Designing a nanobody against the toxin ParE1/3/4

The target is ParE1/3/4, a bacterial toxin. Its site combines an N-terminal strand with neighbouring helices, where hydrophobic side chains lie among charged and polar ones.

Target sequence: MIDKYKITIPSVVKQDIEEIILYYQKDRNDYARQVYDRLVFRIQTLETFPEKGRIVPELQKNNIIGIREVVESYWRIIYRIENDSVIILAVIDGRRNLDDILIRKLKRKFA

Starting nanobody sequence: QVQLQESGGGLVQSGGSLRLSCAASRNDAKIDYLGWYRQAPGNQRELVASINYLGLTRYVDSVKGRFTISRDIAENTVYLQMNSLNPEDTAVYYCKGLADYGDEWDFYWGKGTQVTVSS

This is the structural model for those sequences.
Amino acid sequence: MIDKYKITIPSVVKQDIEEIILYYQKDRNDYARQVYDRLVFRIQTLETFPEKGRIVPELQKNNIIGIREVVESYWRIIYRIENDSVIILAVIDGRRNLDDILIRKLKRKFA
Amino acid sequence: QVQLQESGGGLVQSGGSLRLSCAASRNDAKIDYLGWYRQAPGNQRELVASINYLGLTRYVDSVKGRFTISRDIAENTVYLQMNSLNPEDTAVYYCKGLADYGDEWDFYWGKGTQVTVSS
């Protein structure tokens, strides 16, 4: 039996996704909806075999281990596996210089 | 709290039809209905059909041509029309959604509805 993982998207990550969507809604509402669907679908796939995501190399350089990612287009979905759960930690634009941005997002209060 | 509720399951003879529906217990929550899954005894829960906001559908091969997923935006309800049922379709059927419940988004499963197809 393949275990299914519970996926949690904390409010700060909800904000990450909403900021992406609002950026496109101004001029490209249909595209914004496609982006939302793609991100949600990609996150949903982590319910099975979440080890499929690679370990985030720049976090290992900063002594933060066990953080994984999967990619949807140019967005990186950052997460960790905790027992039988997957906790989404950030959704970020992979085209930007990421070390400081990602570390700042990982320091956010997760309620 | 948001709850997803399936209905329309039951006992049907082989070759018959059923229509499942899934709705939220509250209409004040933002729910994105993602699709239908099923689980037979001893098996893993599997995707049956999904639908996106453009109405684009996806089906597992074993149900193509027999099942149709649809969404009624006005009633905020997702449906699964199941035709030409056979005993291998016997399972508990679950709908899945993504709900904005206060301080986070969570994926929510319905409680399930039993579909039993007799030979």

Numbering runs sequentially along each chain and follows no antibody scheme. All structures here are generated by modelling, and all effects on binding are predicted from them rather than measured.

At the start, the binder's CDR3 loop lies along the target strand and reaches the helix bearing target Asp37, Val40 and Gln44, which CDR1 and CDR2 also meet. Each mutant is made from and compared with the reference, the best design so far.

What does lysine in place of Asn52 in CDR2 do?

Result: The mutation is predicted to be neutral and is not kept. Both side chains rest against target Asp37, and lysine forms no salt bridge there despite its complementary charge.

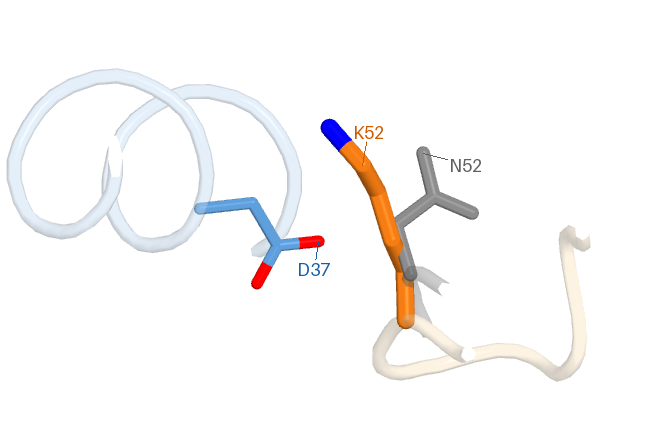
Lysine (orange) in place of Asn52 (gray), with target Asp37 (blue). In every panel, a dashed line is a polar contact in that particular model; a bond that most other predictions lack is treated as absent in the text.

How does glutamate in place of Leu34 in CDR1 fare?

Result: It is expected to enhance affinity, and this mutant becomes the reference. Leucine touches target Val40, whereas glutamate has no stable partner. Binder Tyr33 takes over at Val40, and binder Asn52 and Leu54 meet target Tyr36 while some other contacts lapse, so the benefit may be indirect.

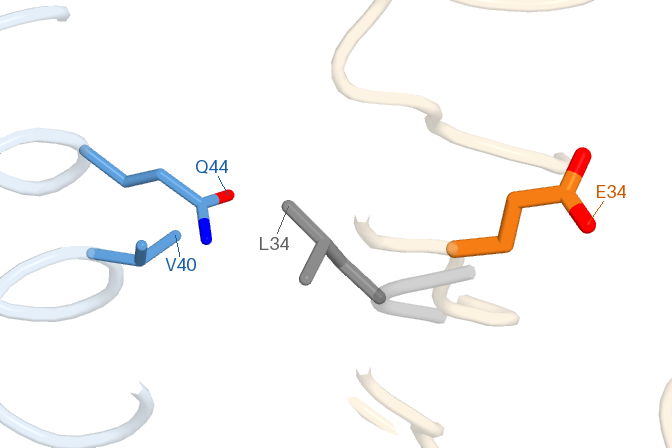
Glutamate in place of Leu34, with target Val40 and Gln44.

What follows from histidine in place of Asp106 in CDR3?

Result: This mutant ranks higher and is the new reference. Aspartate hydrogen-bonds to target Thr8, while histidine lies against target Lys6 and Thr8 and bonds to the backbone of Ile7 between them. The ring probably covers the strand more fully.

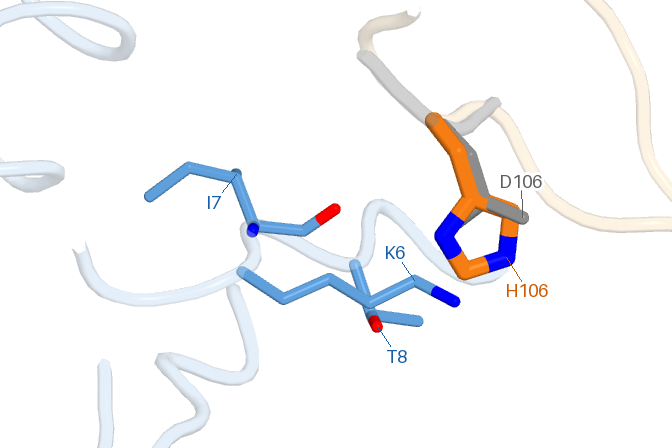
Histidine in place of Asp106, with target Lys6, Ile7 and Thr8.

What happens with glutamate in place of Trp105 in CDR3?

Result: It is predicted to diminish binding greatly and is discarded. Tryptophan pairs its backbone with target Ile9 and packs against that residue and target Lys14. The mutant cannot be placed reliably, which suggests that a charge complementary to the lysine cannot replace the broad nonpolar ring.

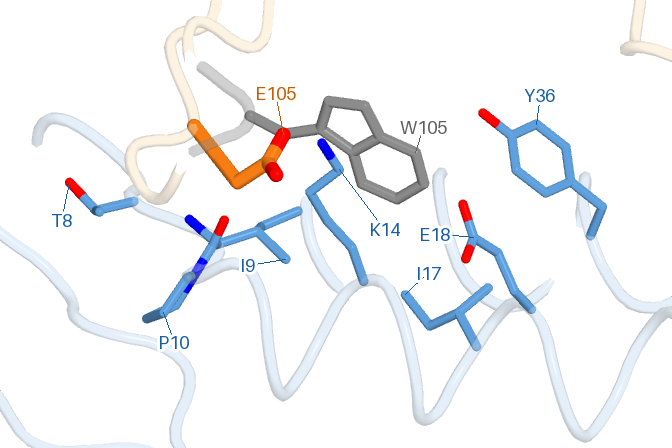
Glutamate in place of Trp105, laid onto the earlier design's pose, with target residues including Ile9 and Lys14.

What is the effect of tryptophan in place of Tyr33 in CDR1?

Result: The mutant scores far above the reference and replaces it. Tyrosine touches only target Val40, but tryptophan spans target Val40, Phe41 and Gln44, plausibly burying more of this largely hydrophobic patch. The salt bridge to target Lys14 also passes from binder Asp100 to Asp32, and binder Asp103 gains hydrogen bonds to target Ser11.

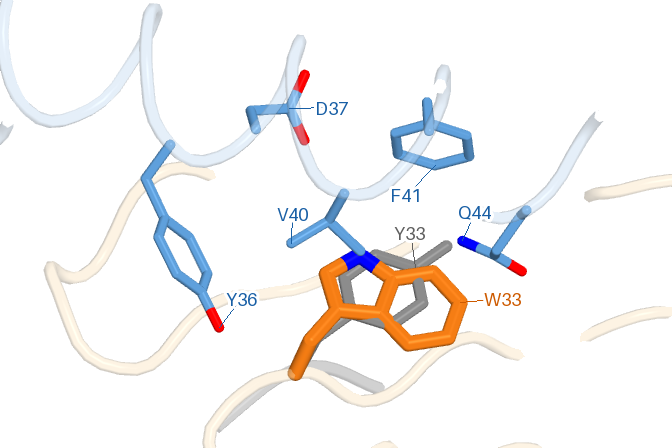
Tryptophan in place of Tyr33, with target residues including Val40, Phe41 and Gln44.

How does glycine in place of Asp103 in CDR3 compare?

Result: It ranks about level, so the reference stays. Aspartate bonds through its backbone to target Ser11 and touches target Ala111, while glycine only grazes target Pro10 and Ser11. New packing elsewhere may compensate.

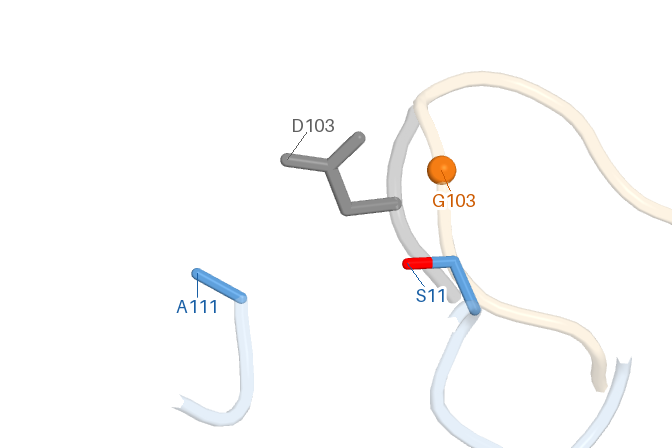
Glycine in place of Asp103, with target Ser11 and Ala111.

What about valine in place of Phe107 in CDR3?

Result: Valine is expected to reduce affinity sharply and is dropped. Phenylalanine reaches from target Ile7 on the strand to Val40 and Gln44 on the target helix. Valine keeps only the Ile7 contact, apparently being too short to span the gap.

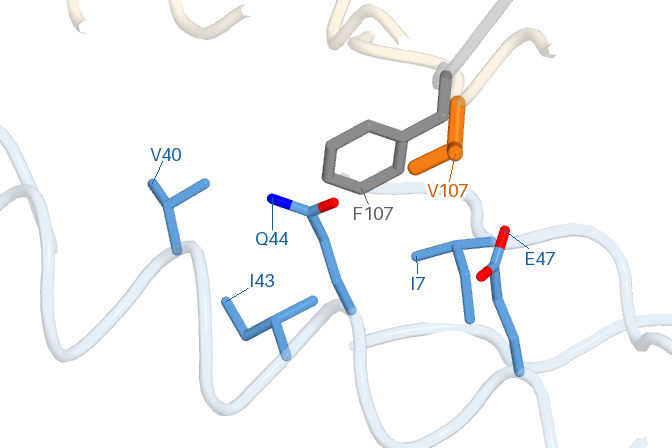
Valine in place of Phe107, with target residues including Ile7, Val40 and Gln44.

What comes of arginine in place of Lys96 in CDR3?

Result: The mutant ranks lower and is set aside. Both residues hydrogen-bond to target Gln44 and form a salt bridge with target Glu47, so local contacts do not explain the drop. The bulkier group may shift the interface, since binder Asp32 loses its bridge to target Lys14.

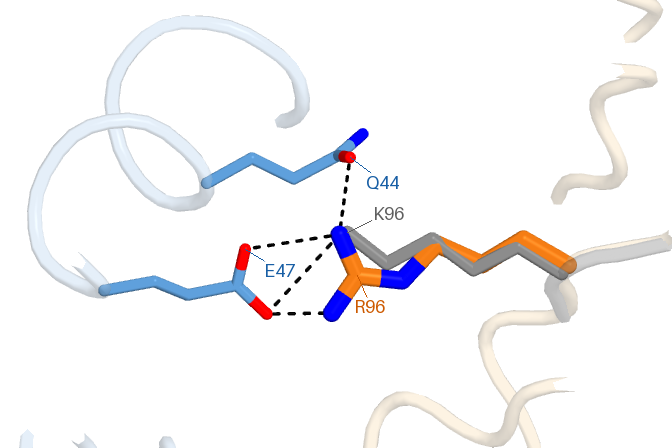
Arginine in place of Lys96, with target Gln44 and Glu47.

How does the design respond to serine in place of His106 in CDR3?

Result: Serine is predicted to be deleterious, so histidine stays. The hydrogen bond to the target's Ile7 backbone survives, but packing against target Lys6 and Thr8 disappears. This suggests that the ring contributes beyond its hydrogen bond.

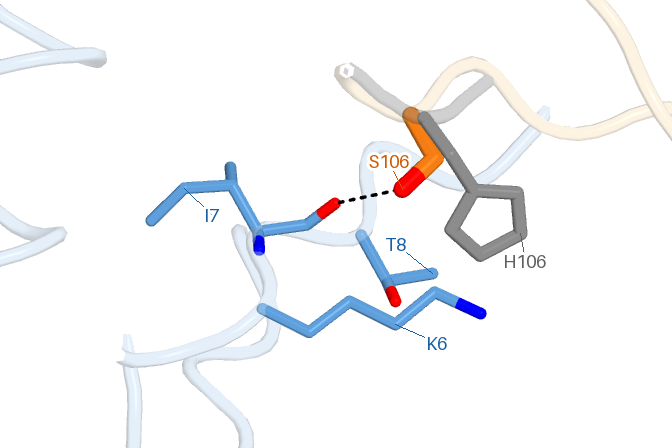
Serine in place of His106, with target Lys6, Ile7 and Thr8.

What does proline in place of Arg58 in CDR2 do?

Result: Affinity is expected to stay about the same, and the reference stands. Arginine's salt bridge with target Asp37 and contact with target Phe41 give way to a glancing touch on Asp37. A new hydrogen bond from binder Asn52 to that aspartate may offset the loss.

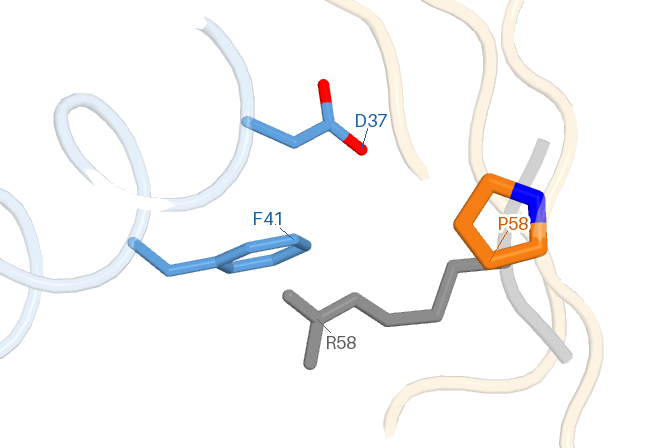
Proline in place of Arg58, with target Asp37 and Phe41.

Where does leucine in place of Glu104 in CDR3 rank?

Result: It scores below the reference and is not adopted. Leucine keeps the contact with target Thr8 and adds target Pro10, but neighbouring binder Asp103 loses a hydrogen bond to target Ser11 and its contact with target Ala111. The extra packing may come at the expense of the loop's fit.

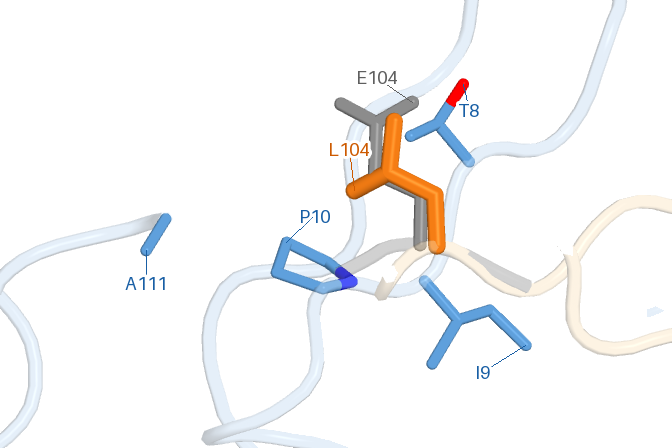
Leucine in place of Glu104, with target residues including Thr8 and Pro10.

What happens with tyrosine in place of Leu54 in CDR2?

Result: The mutation is predicted to diminish binding and is left out. Tyrosine retains leucine's contacts with target Arg33 and Tyr36 and also reaches target Ile21. Fitting the larger ring may displace other loops, as binder Asp32 and Asp103 each lose a polar contact.

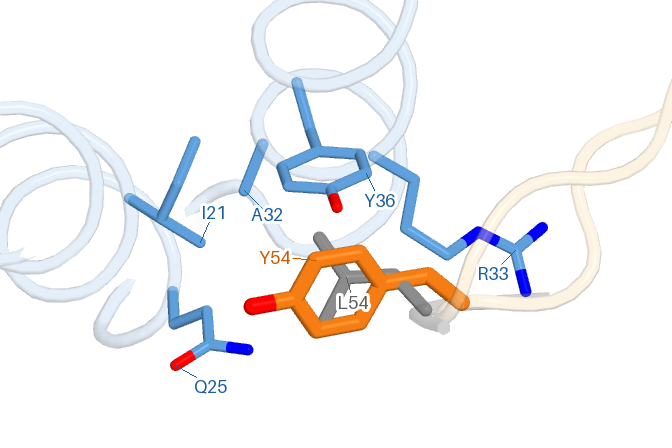
Tyrosine in place of Leu54, with target residues including Ile21, Arg33 and Tyr36.

How does tyrosine in place of Phe107 in CDR3 fare?

Result: This mutant ranks lower, and phenylalanine remains. Tyrosine keeps the ring's contacts, adds target Ile43 and hydrogen-bonds to the target's Val40 backbone, yet binder Trp33 loses touch with target Gln44. The hydroxyl may cost more to bury and accommodate than its bond returns.

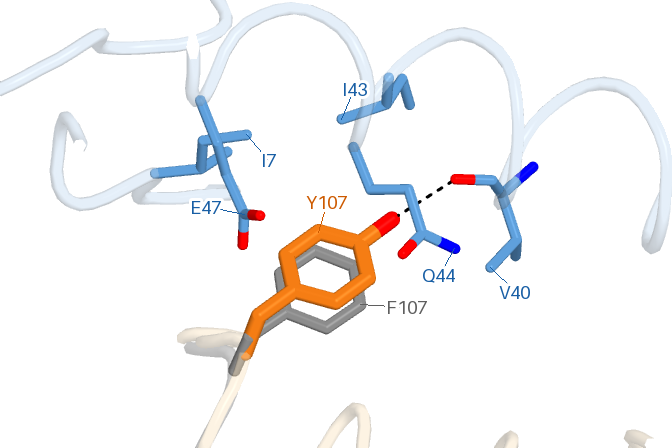
Tyrosine in place of Phe107, with target residues including Val40, Ile43 and Gln44.

And what of asparagine in place of Phe107?

Result: It scores far below the reference and is rejected. Modelling yields no dependable arrangement of the complex. A small polar amide is presumably a poor match for target Ile7 and Val40, which the phenyl ring contacts.

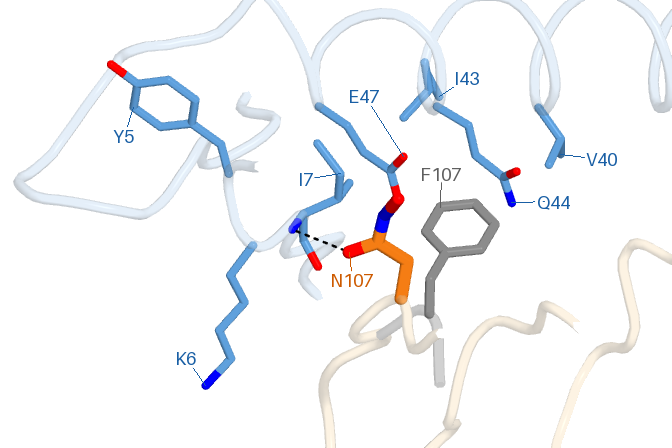
Asparagine in place of Phe107, with target residues including Ile7 and Val40.

What is the effect of histidine in place of Ser50 in CDR2?

Result: Histidine is expected to reduce affinity greatly, so serine stays. Serine sits against target Phe41, whereas histidine touches and hydrogen-bonds to target Asp37. Binder Arg58 also loses its contact with Phe41, suggesting that added bulk disrupts the packing around that ring.

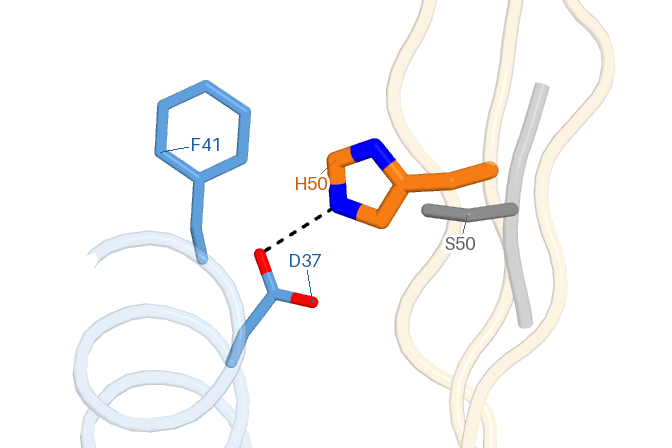
Histidine in place of Ser50, with target Asp37 and Phe41.

What follows from threonine in place of Glu104 in CDR3?

Result: Predicted to be neutral, this mutation is not carried forward. Threonine touches target Thr8 just as glutamate does, so the negative charge appears dispensable.

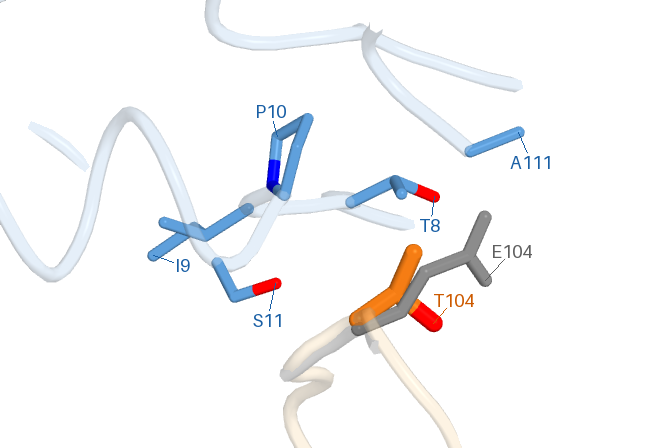
Threonine in place of Glu104, with target residues including Thr8 and Pro10.

How does threonine in place of Leu56 in CDR2 compare?

Result: The two designs score about alike, leaving the reference unchanged. Leucine lies across target Arg33, Gln34 and Asp37. Threonine keeps the Asp37 contact and hydrogen-bonds to the target's Arg33 backbone, seemingly an even trade.

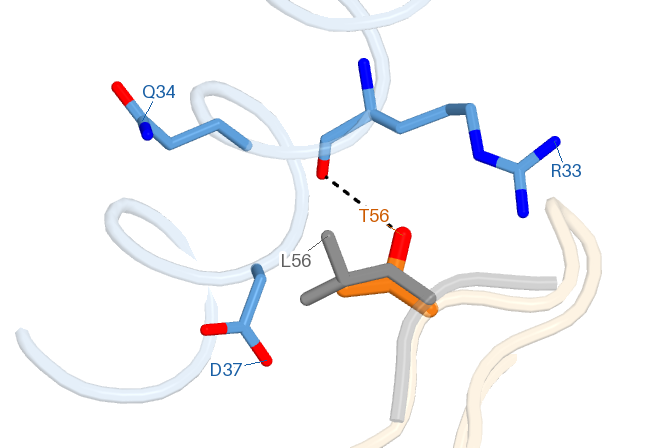
Threonine in place of Leu56, with target Arg33, Gln34 and Asp37.

What does threonine in place of Phe107 in CDR3 do?

Result: It is predicted to be strongly deleterious and is discarded. No trustworthy binding geometry emerges. Being short and polar, threonine probably cannot replace the ring between target Ile7 and Val40.

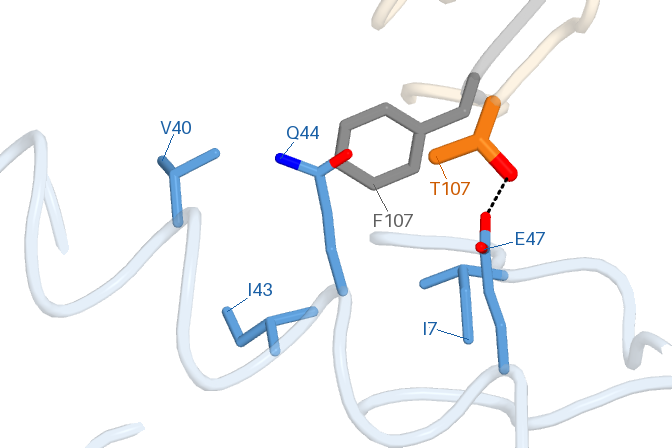
Threonine in place of Phe107, with target residues including Ile7 and Val40.

What comes of isoleucine in place of Leu98 in CDR3?

Result: The mutant ranks far lower and is not kept. Leucine only brushes target Ile9, Tyr36 and Val40, while isoleucine packs against Val40, which does not explain so large a drop. Branching nearer the backbone may distort the loop, consistent with contacts lost at binder Asp103.

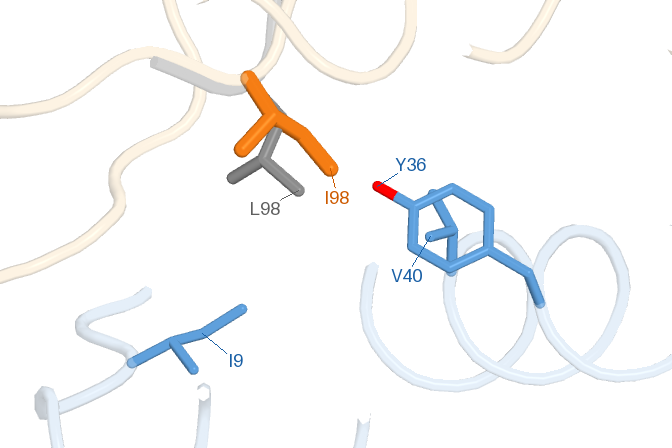
Isoleucine in place of Leu98, with target Ile9, Tyr36 and Val40.

The best design overall carries tryptophan in place of Tyr33, glutamate in place of Leu34 and histidine in place of Asp106. It scores far above the start, and its interface is modelled with confidence.

Final sequence: QVQLQESGGGLVQSGGSLRLSCAASRNDAKIDWEGWYRQAPGNQRELVASINYLGLTRYVDSVKGRFTISRDIAENTVYLQMNSLNPEDTAVYYCKGLADYGDEWHFYWGKGTQVTVSS

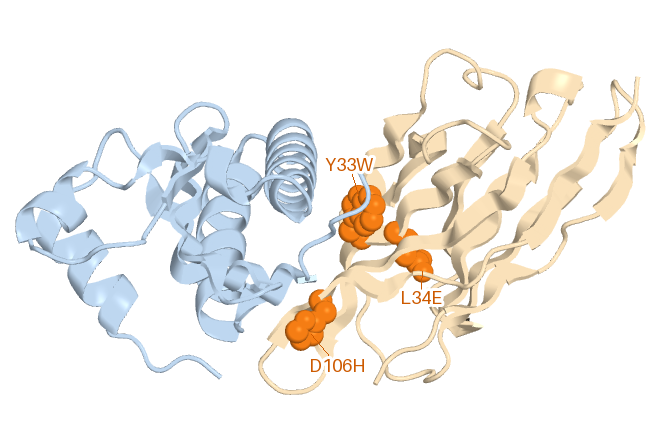
The final complex, with the target pale blue, the binder pale orange and side chains that differ from the start as orange spheres.

Against this target, the predictions favor rings that cover both helix and strand. On the binder, these are Trp33 over target Val40, Phe41 and Gln44, Trp105 against target Ile9 and Lys14, His106 along the strand, and Phe107 between strand and helix. They also favor glutamate over leucine at binder position 34, a small serine at 50, leucine at 54 and 98, and lysine at 96 facing target Gln44 and Glu47. Binder positions 52, 56, 58 and 103 tolerate the replacements tried, and 104 accepts polar threonine better than leucine.

The predictions argue against exchanging the CDR3 rings for small or acidic side chains, adding a hydroxyl at binder position 107, or adding bulk at 50 and 54. Extra local contacts often accompany losses elsewhere, notably of the salt bridge from binder Asp32 to target Lys14, though no mutant isolates its contribution. The favored side chains are those that extend coverage of the site while preserving the fit of the surrounding loops.